# Nanobody mutations against a bacterial family 4 glycosyl hydrolase

The target comes from the bacterial alpha-galactosidases/6-phospho-beta-glucosidases, family 4 of the glycosyl hydrolases.

Target sequence: MNKITFMGAGSTVFVRNVLGDCMCTQSLRDWEFALYDIDPVRLQESFEIISAMNRTKGGHGKVTAYLGVENRKEALRGGPIRNQRHPSGPL

Starting nanobody, numbered sequentially along the chain: QVQLVESGGGLVQAGGSLRLSCAASGFTHKPQLMAWYRQAPGKEREWVAAIQFPDGTIKYADSVKGRFTISRDNAKNTVYLQMNSLKPEDTAVYYCYVISDEVYWGQGTQVTVSA

Every structure and outcome here is a computer prediction of binding, not a measurement.

## Pro31 to Ile, Val103 to Ala

The nanobody's Pro31 has no steady target contact, while Val103 in CDR3 rests against the target's Phe47 and Glu48. How do Ile31 and Ala103 compare?

Computed binding goes up, making this variant the incumbent, the best design so far. Ile31 makes no steady contact, Ala103 keeps both partners, and the nanobody's Tyr97 gains a hydrogen bond to Glu48. A smaller side chain may let CDR3 settle closer, but neither mutation is tested alone.

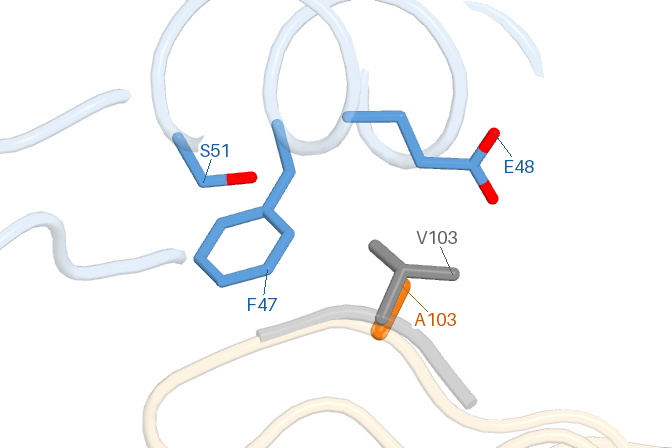
Val103 to Ala beside target Phe47, Glu48 and Ser51, with the old side chain gray, the new one orange and target residues blue. In every panel, a dashed line is a polar contact in that particular model; the description keeps to bonds found in a majority of the models.

## Lys59 to Asn

Lys59 in CDR2 lies against target Leu67 and forms a salt bridge with Glu70. What happens with Asn?

Predicted affinity decreases sharply, and no reliable complex emerges. Short, neutral Asn probably supplies neither the reach nor the charge.

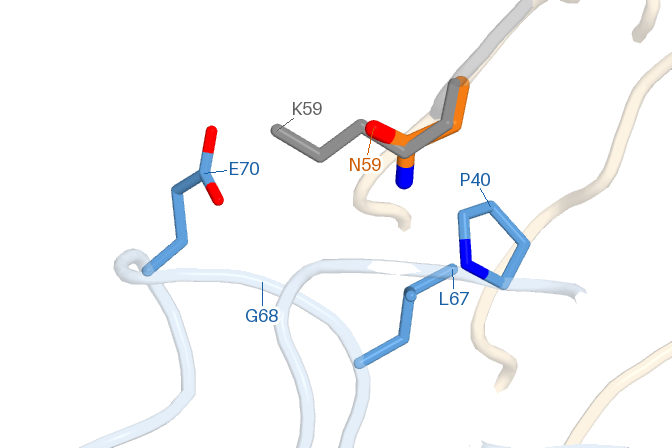
Lys59 to Asn, overlaid on the earlier pose, with target Leu67 and Glu70.

## Gln52 to Thr, Ile99 to Leu, Glu102 to Gly

Gln52 hydrogen-bonds to the target backbone at Ala65 and Leu67 and touches Asn71. Ile99 meets target Phe47 and Ala65, and Glu102 pairs with target Arg55. What follows from changing all three?

The modelled interface deteriorates badly, leaving no dependable pose. Thr may be too short for the backbone bonds and Gly cannot form a salt bridge, but the blame cannot be apportioned.

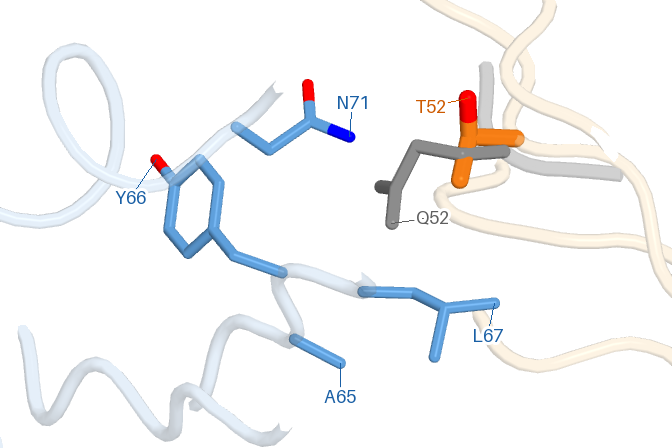
Gln52 to Thr, overlaid on the earlier pose, near target Ala65, Leu67 and Asn71.

## Ile99 to Val

Ile99 in CDR3 sits against target Phe47 and Ala65. What does removing one carbon do?

Computed binding goes down steeply, and the nanobody cannot be placed with confidence. Val plausibly underfills this hydrophobic patch.

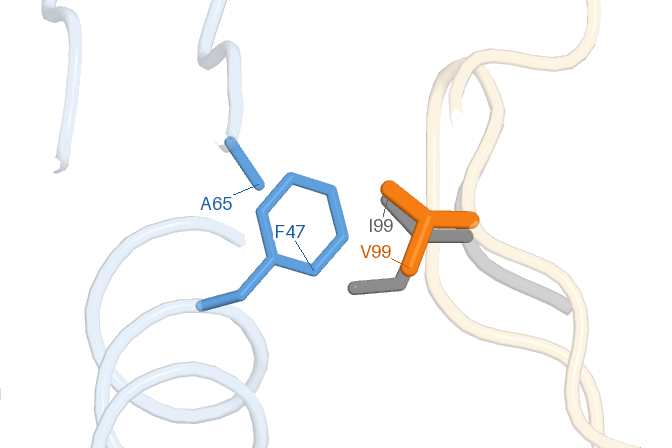
Ile99 to Val with target Phe47 and Ala65.

## Gln52 to Phe

The amide of Gln52 in CDR2 bonds to the backbone of target Ala65 and Leu67. How does an aromatic ring fare there?

It is expected to reduce affinity greatly, and no convincing pose is found. Phe has no polar side-chain atoms, so those backbone groups would likely go unsatisfied.

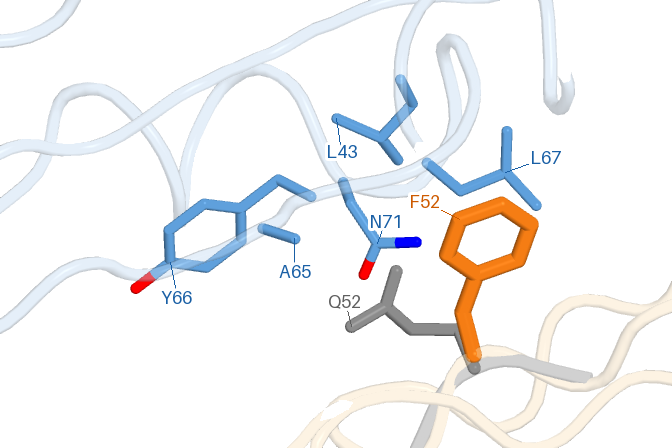
Gln52 to Phe, overlaid on the earlier pose, near target Ala65, Tyr66 and Leu67.

## Asp55 to Ser

Asp55 in CDR2 hydrogen-bonds to target Asn71. What is the effect of Ser?

Predicted affinity increases, and the new incumbent carries Ser55. The bond to Asn71 persists, so contacts alone do not explain the gain. Removing a negative charge near target Glu70 may ease repulsion.

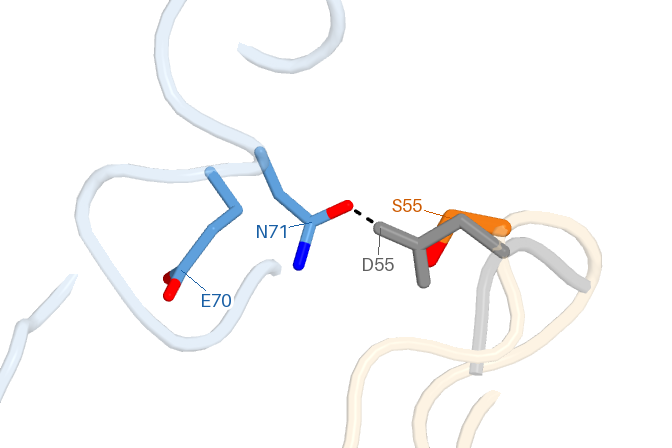
Asp55 to Ser with target Glu70 and Asn71.

## Lys30 to Ser, Ile99 to Leu, Glu102 to Gly

Lys30 has no steady target contact, Ile99 touches target Phe47 and Ala65, and Glu102 forms a salt bridge with target Arg55. How does this combination perform?

The modelled interface deteriorates severely. Ser30 stays uninvolved, Leu99 trades Ala65 for target Gln44, and Gly102 only grazes the target. The nanobody's Trp47 gains target Val41, but Ala103 loses Phe47. The missing salt bridge and altered CDR3 packing are both plausible causes.

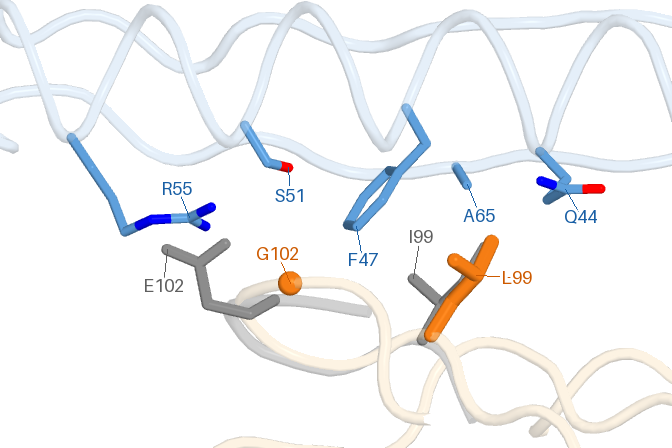
Ile99 to Leu and Glu102 to Gly with target Gln44, Phe47, Arg55 and Ala65.

## Leu33 to Ala, Ala50 to Leu

Leu33 in CDR1 leans on target Leu67, which Ala50 in CDR2 just brushes. What if they exchange side chains?

Computed binding goes down a long way, with no trustworthy pose. Leu50 may be unable to cover Leu67 from its different angle, or may crowd its neighbours.

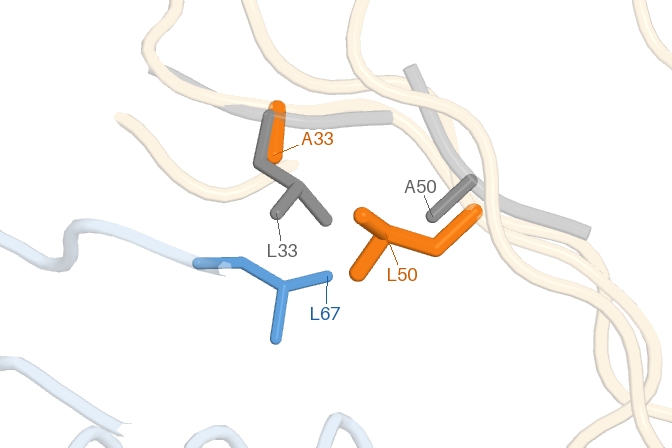
Leu33 to Ala and Ala50 to Leu around target Leu67.

## Ile99 to Phe, Ala103 to Val

Ile99 contacts target Phe47 and Ala65, and Ala103 contacts target Phe47 and Glu48. What comes of enlarging both?

Predicted affinity decreases drastically, and the pose becomes uncertain. The starting design accommodates Val103, so Phe99 may lack room among these particular neighbours, which include the nanobody's bulky Tyr97.

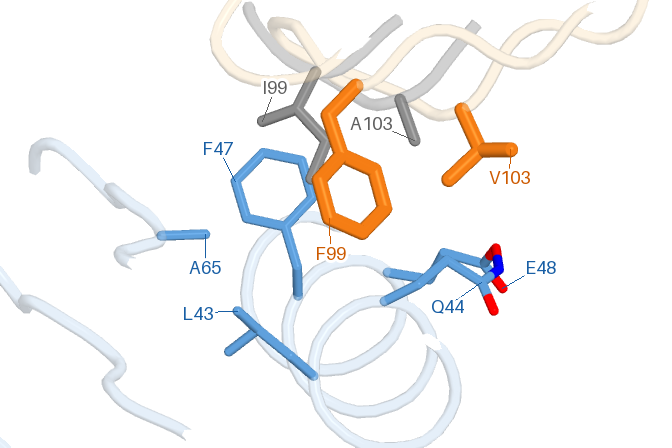
Ile99 to Phe and Ala103 to Val with target Leu43, Gln44, Phe47, Glu48 and Ala65.

## Thr57 to Arg, Asp101 to Tyr

Thr57 touches target Glu70 and hydrogen-bonds to Asn71, while Asp101 skims target Phe47 and Ser51. How do longer side chains do?

The pair is expected to reduce affinity. Arg57 lies against Glu70 and bonds to its backbone, but forms no salt bridge and drops the Asn71 bond. Tyr101 reaches target Arg55, and Gln52 gains contact with Asn71. These additions may not repay the lost bond.

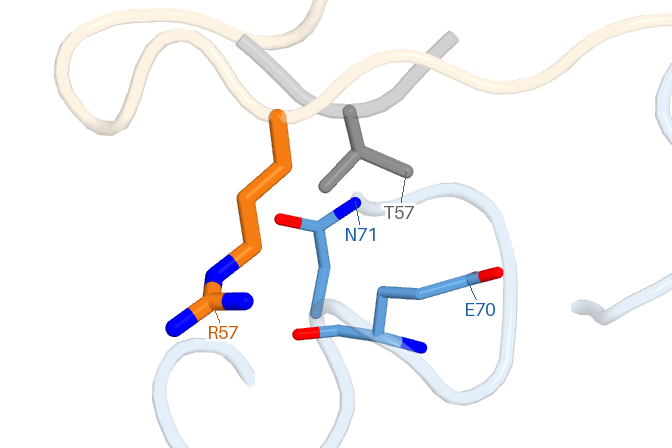
Thr57 to Arg with target Glu70 and Asn71.

## Tyr97 to Asp

Tyr97 in CDR3 lies across target Gln44 and Glu48, hydrogen-bonding to the latter. What does Asp bring?

The modelled interface deteriorates dramatically, and no credible pose remains. A carboxylate close to Glu48 is probably repelled.

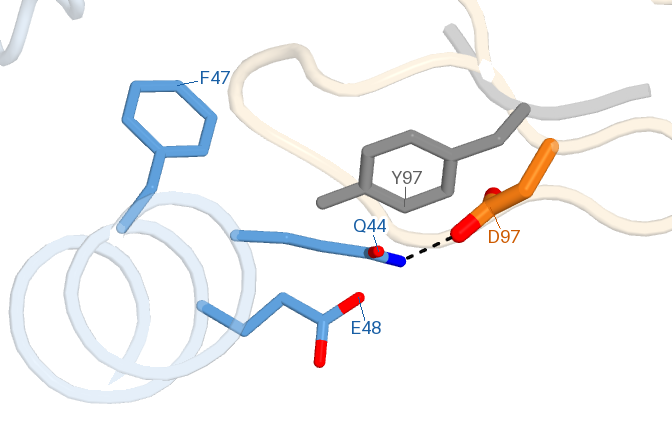
Tyr97 to Asp with target Gln44, Phe47 and Glu48.

## Tyr97 to Leu, Ile99 to Arg

Tyr97 engages target Gln44 and Glu48, and Ile99 covers target Phe47 and Ala65. Where do Leu and Arg lead?

Computed binding goes down heavily. Leu97 touches only Gln44, while Arg99 keeps both of Ile's partners and bonds to Gln44. The nanobody's Tyr37 loses Gln44 altogether, and Leu33 loses target Leu67. A charge in the hydrophobic patch may be disturbing the wider fit.

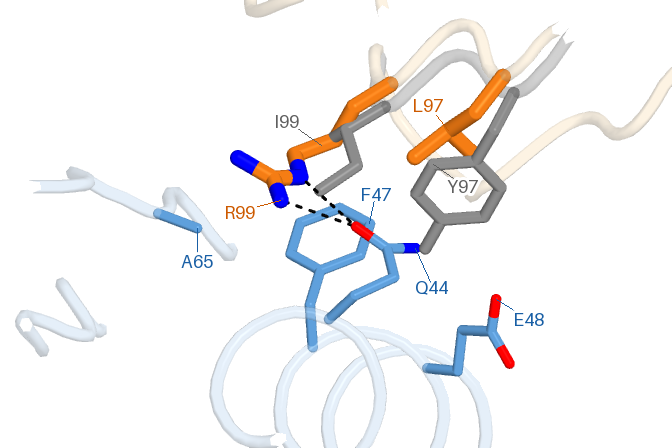
Tyr97 to Leu and Ile99 to Arg with target Gln44, Phe47, Glu48 and Ala65.

## Ser55 to Arg, Tyr97 to Trp, Ser100 to Ala

Ser55 bonds to target Asn71, Tyr97 meets target Gln44 and Glu48, and Ser100 lightly touches target Phe47 and Val63. What is the net effect?

Predicted affinity decreases. Arg55 on the nanobody bonds to the Glu70 backbone instead of Asn71, while Trp97 and Ala100 keep their predecessors' contacts. Glu102 adds packing with the target's Arg55, but Ile99 loses target Ala65. Either the larger ring or the lost Asn71 bond could be responsible.

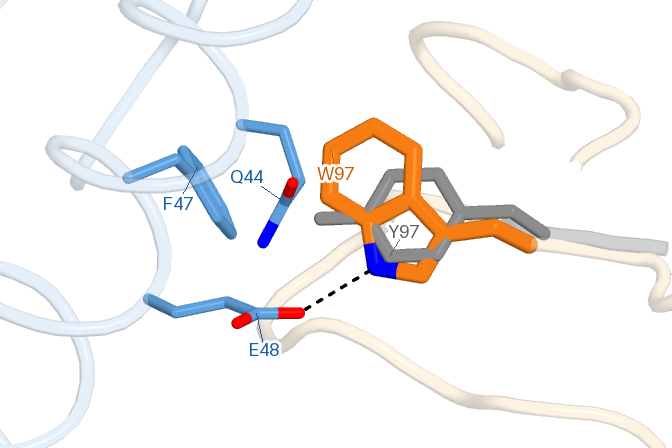
Tyr97 to Trp with target Gln44, Phe47 and Glu48.

## Ala50 to Leu, Thr57 to His, Asp101 to Val

Ala50 grazes target Leu67, Thr57 engages target Glu70 and Asn71, and Asp101 skims target Phe47 and Ser51. How does this trio compare?

It is expected to reduce affinity substantially, and yields no reliable pose. Both variants carrying Leu50 fare this way, hinting at crowding, though that mutation is never isolated.

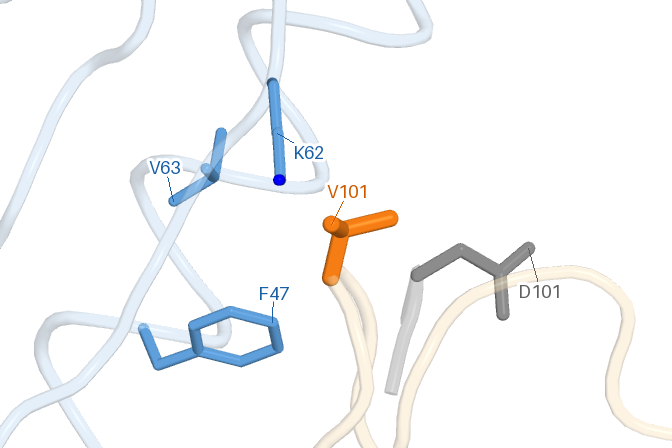
Asp101 to Val, overlaid on the earlier pose, near target Phe47, Lys62 and Val63.

## Ala103 to Leu

Ala103 sits against target Phe47 and Glu48. What does Leu change?

Computed binding stays about level, and the incumbent keeps Ala103. Leu103 also reaches target Gln44, and Glu102 gains a bond to target Ser51. However, Tyr37 stops packing against Gln44 and Tyr97 loses its Glu48 bond, so gains and losses seem to cancel.

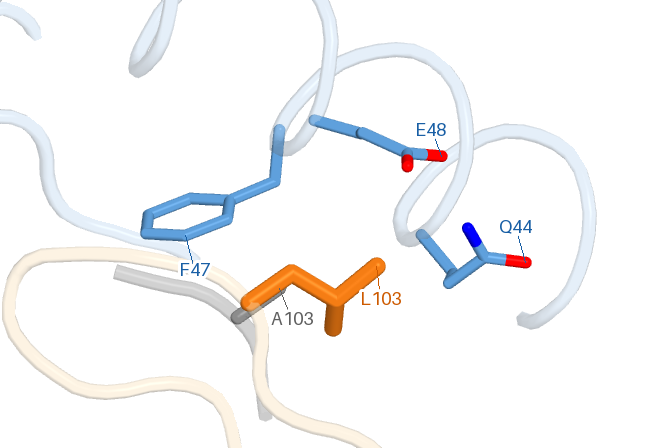
Ala103 to Leu with target Gln44, Phe47 and Glu48.

## Tyr97 to Ser, Ile99 to Phe, Asp101 to Ile

Tyr97 contacts target Gln44 and Glu48, Ile99 contacts target Phe47 and Ala65, and Asp101 brushes target Phe47 and Ser51. What results from this CDR3 combination?

The modelled interface improves, and this variant becomes the incumbent. Ser97 bonds to Gln44, Phe99 spans target Leu43, Gln44, Phe47 and Ala65, and Ile101 remains peripheral. Glu102 adds packing with target Ser51 and Arg55, and Trp105 with Gln44. Since Phe99 fares poorly in the variant retaining Tyr97, Ser97 may make room for it, although no single mutation can be credited.

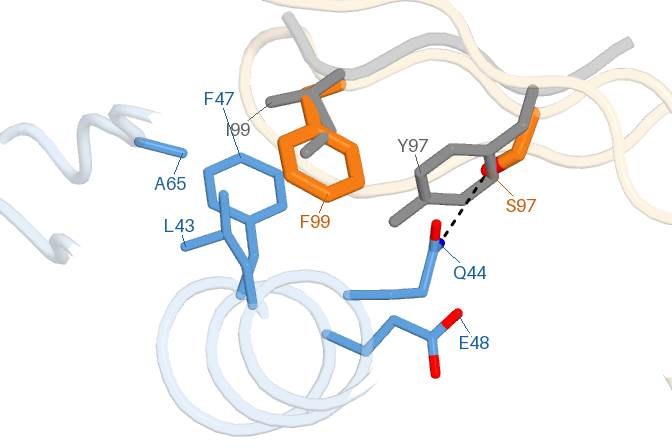
Tyr97 to Ser and Ile99 to Phe with target Leu43, Gln44, Phe47, Glu48 and Ala65.

## The resulting design

The best design carries Ile31, Ser55, Ser97, Phe99, Ile101 and Ala103. Its interface is confidently modelled, and its predicted affinity is far above that of the start.

Final sequence: QVQLVESGGGLVQAGGSLRLSCAASGFTHKIQLMAWYRQAPGKEREWVAAIQFPSGTIKYADSVKGRFTISRDNAKNTVYLQMNSLKPEDTAVYYCSVFSIEAYWGQGTQVTVSA

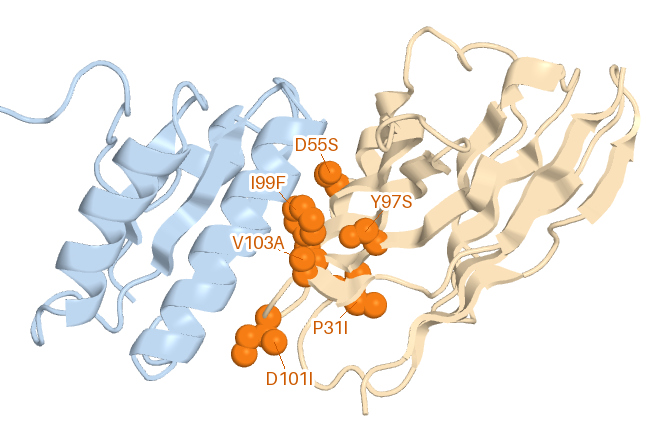
The final complex, with the target pale blue, the nanobody pale orange and side chains that differ from the start as orange spheres.

## What this target wants

On the target's helix, the predictions favor a large hydrophobe at nanobody position 99, covering Leu43, Phe47 and nearby Ala65, with Phe working alongside a small, neutral Ser97. Ala suffices at 103. The nanobody's Tyr37, Trp105 and Glu102 supply polar partners for target Gln44, Glu48 and Arg55, respectively.

Along the target's strand and following loop, they favor Gln32 and Gln52 for backbone hydrogen bonds, Leu33 against target Leu67, and Lys59 opposite target Glu70. Small hydroxyl side chains at 55 and 57 suit target Asn71.

The clearest things to avoid are Asn59, Phe52, Asp97 and Val99, each of which sharply lowers computed binding on its own. Leu50, Gly102, Leu or Arg at 99, and Arg at 55 or 57 also look unfavorable, though only on the evidence of combined mutations.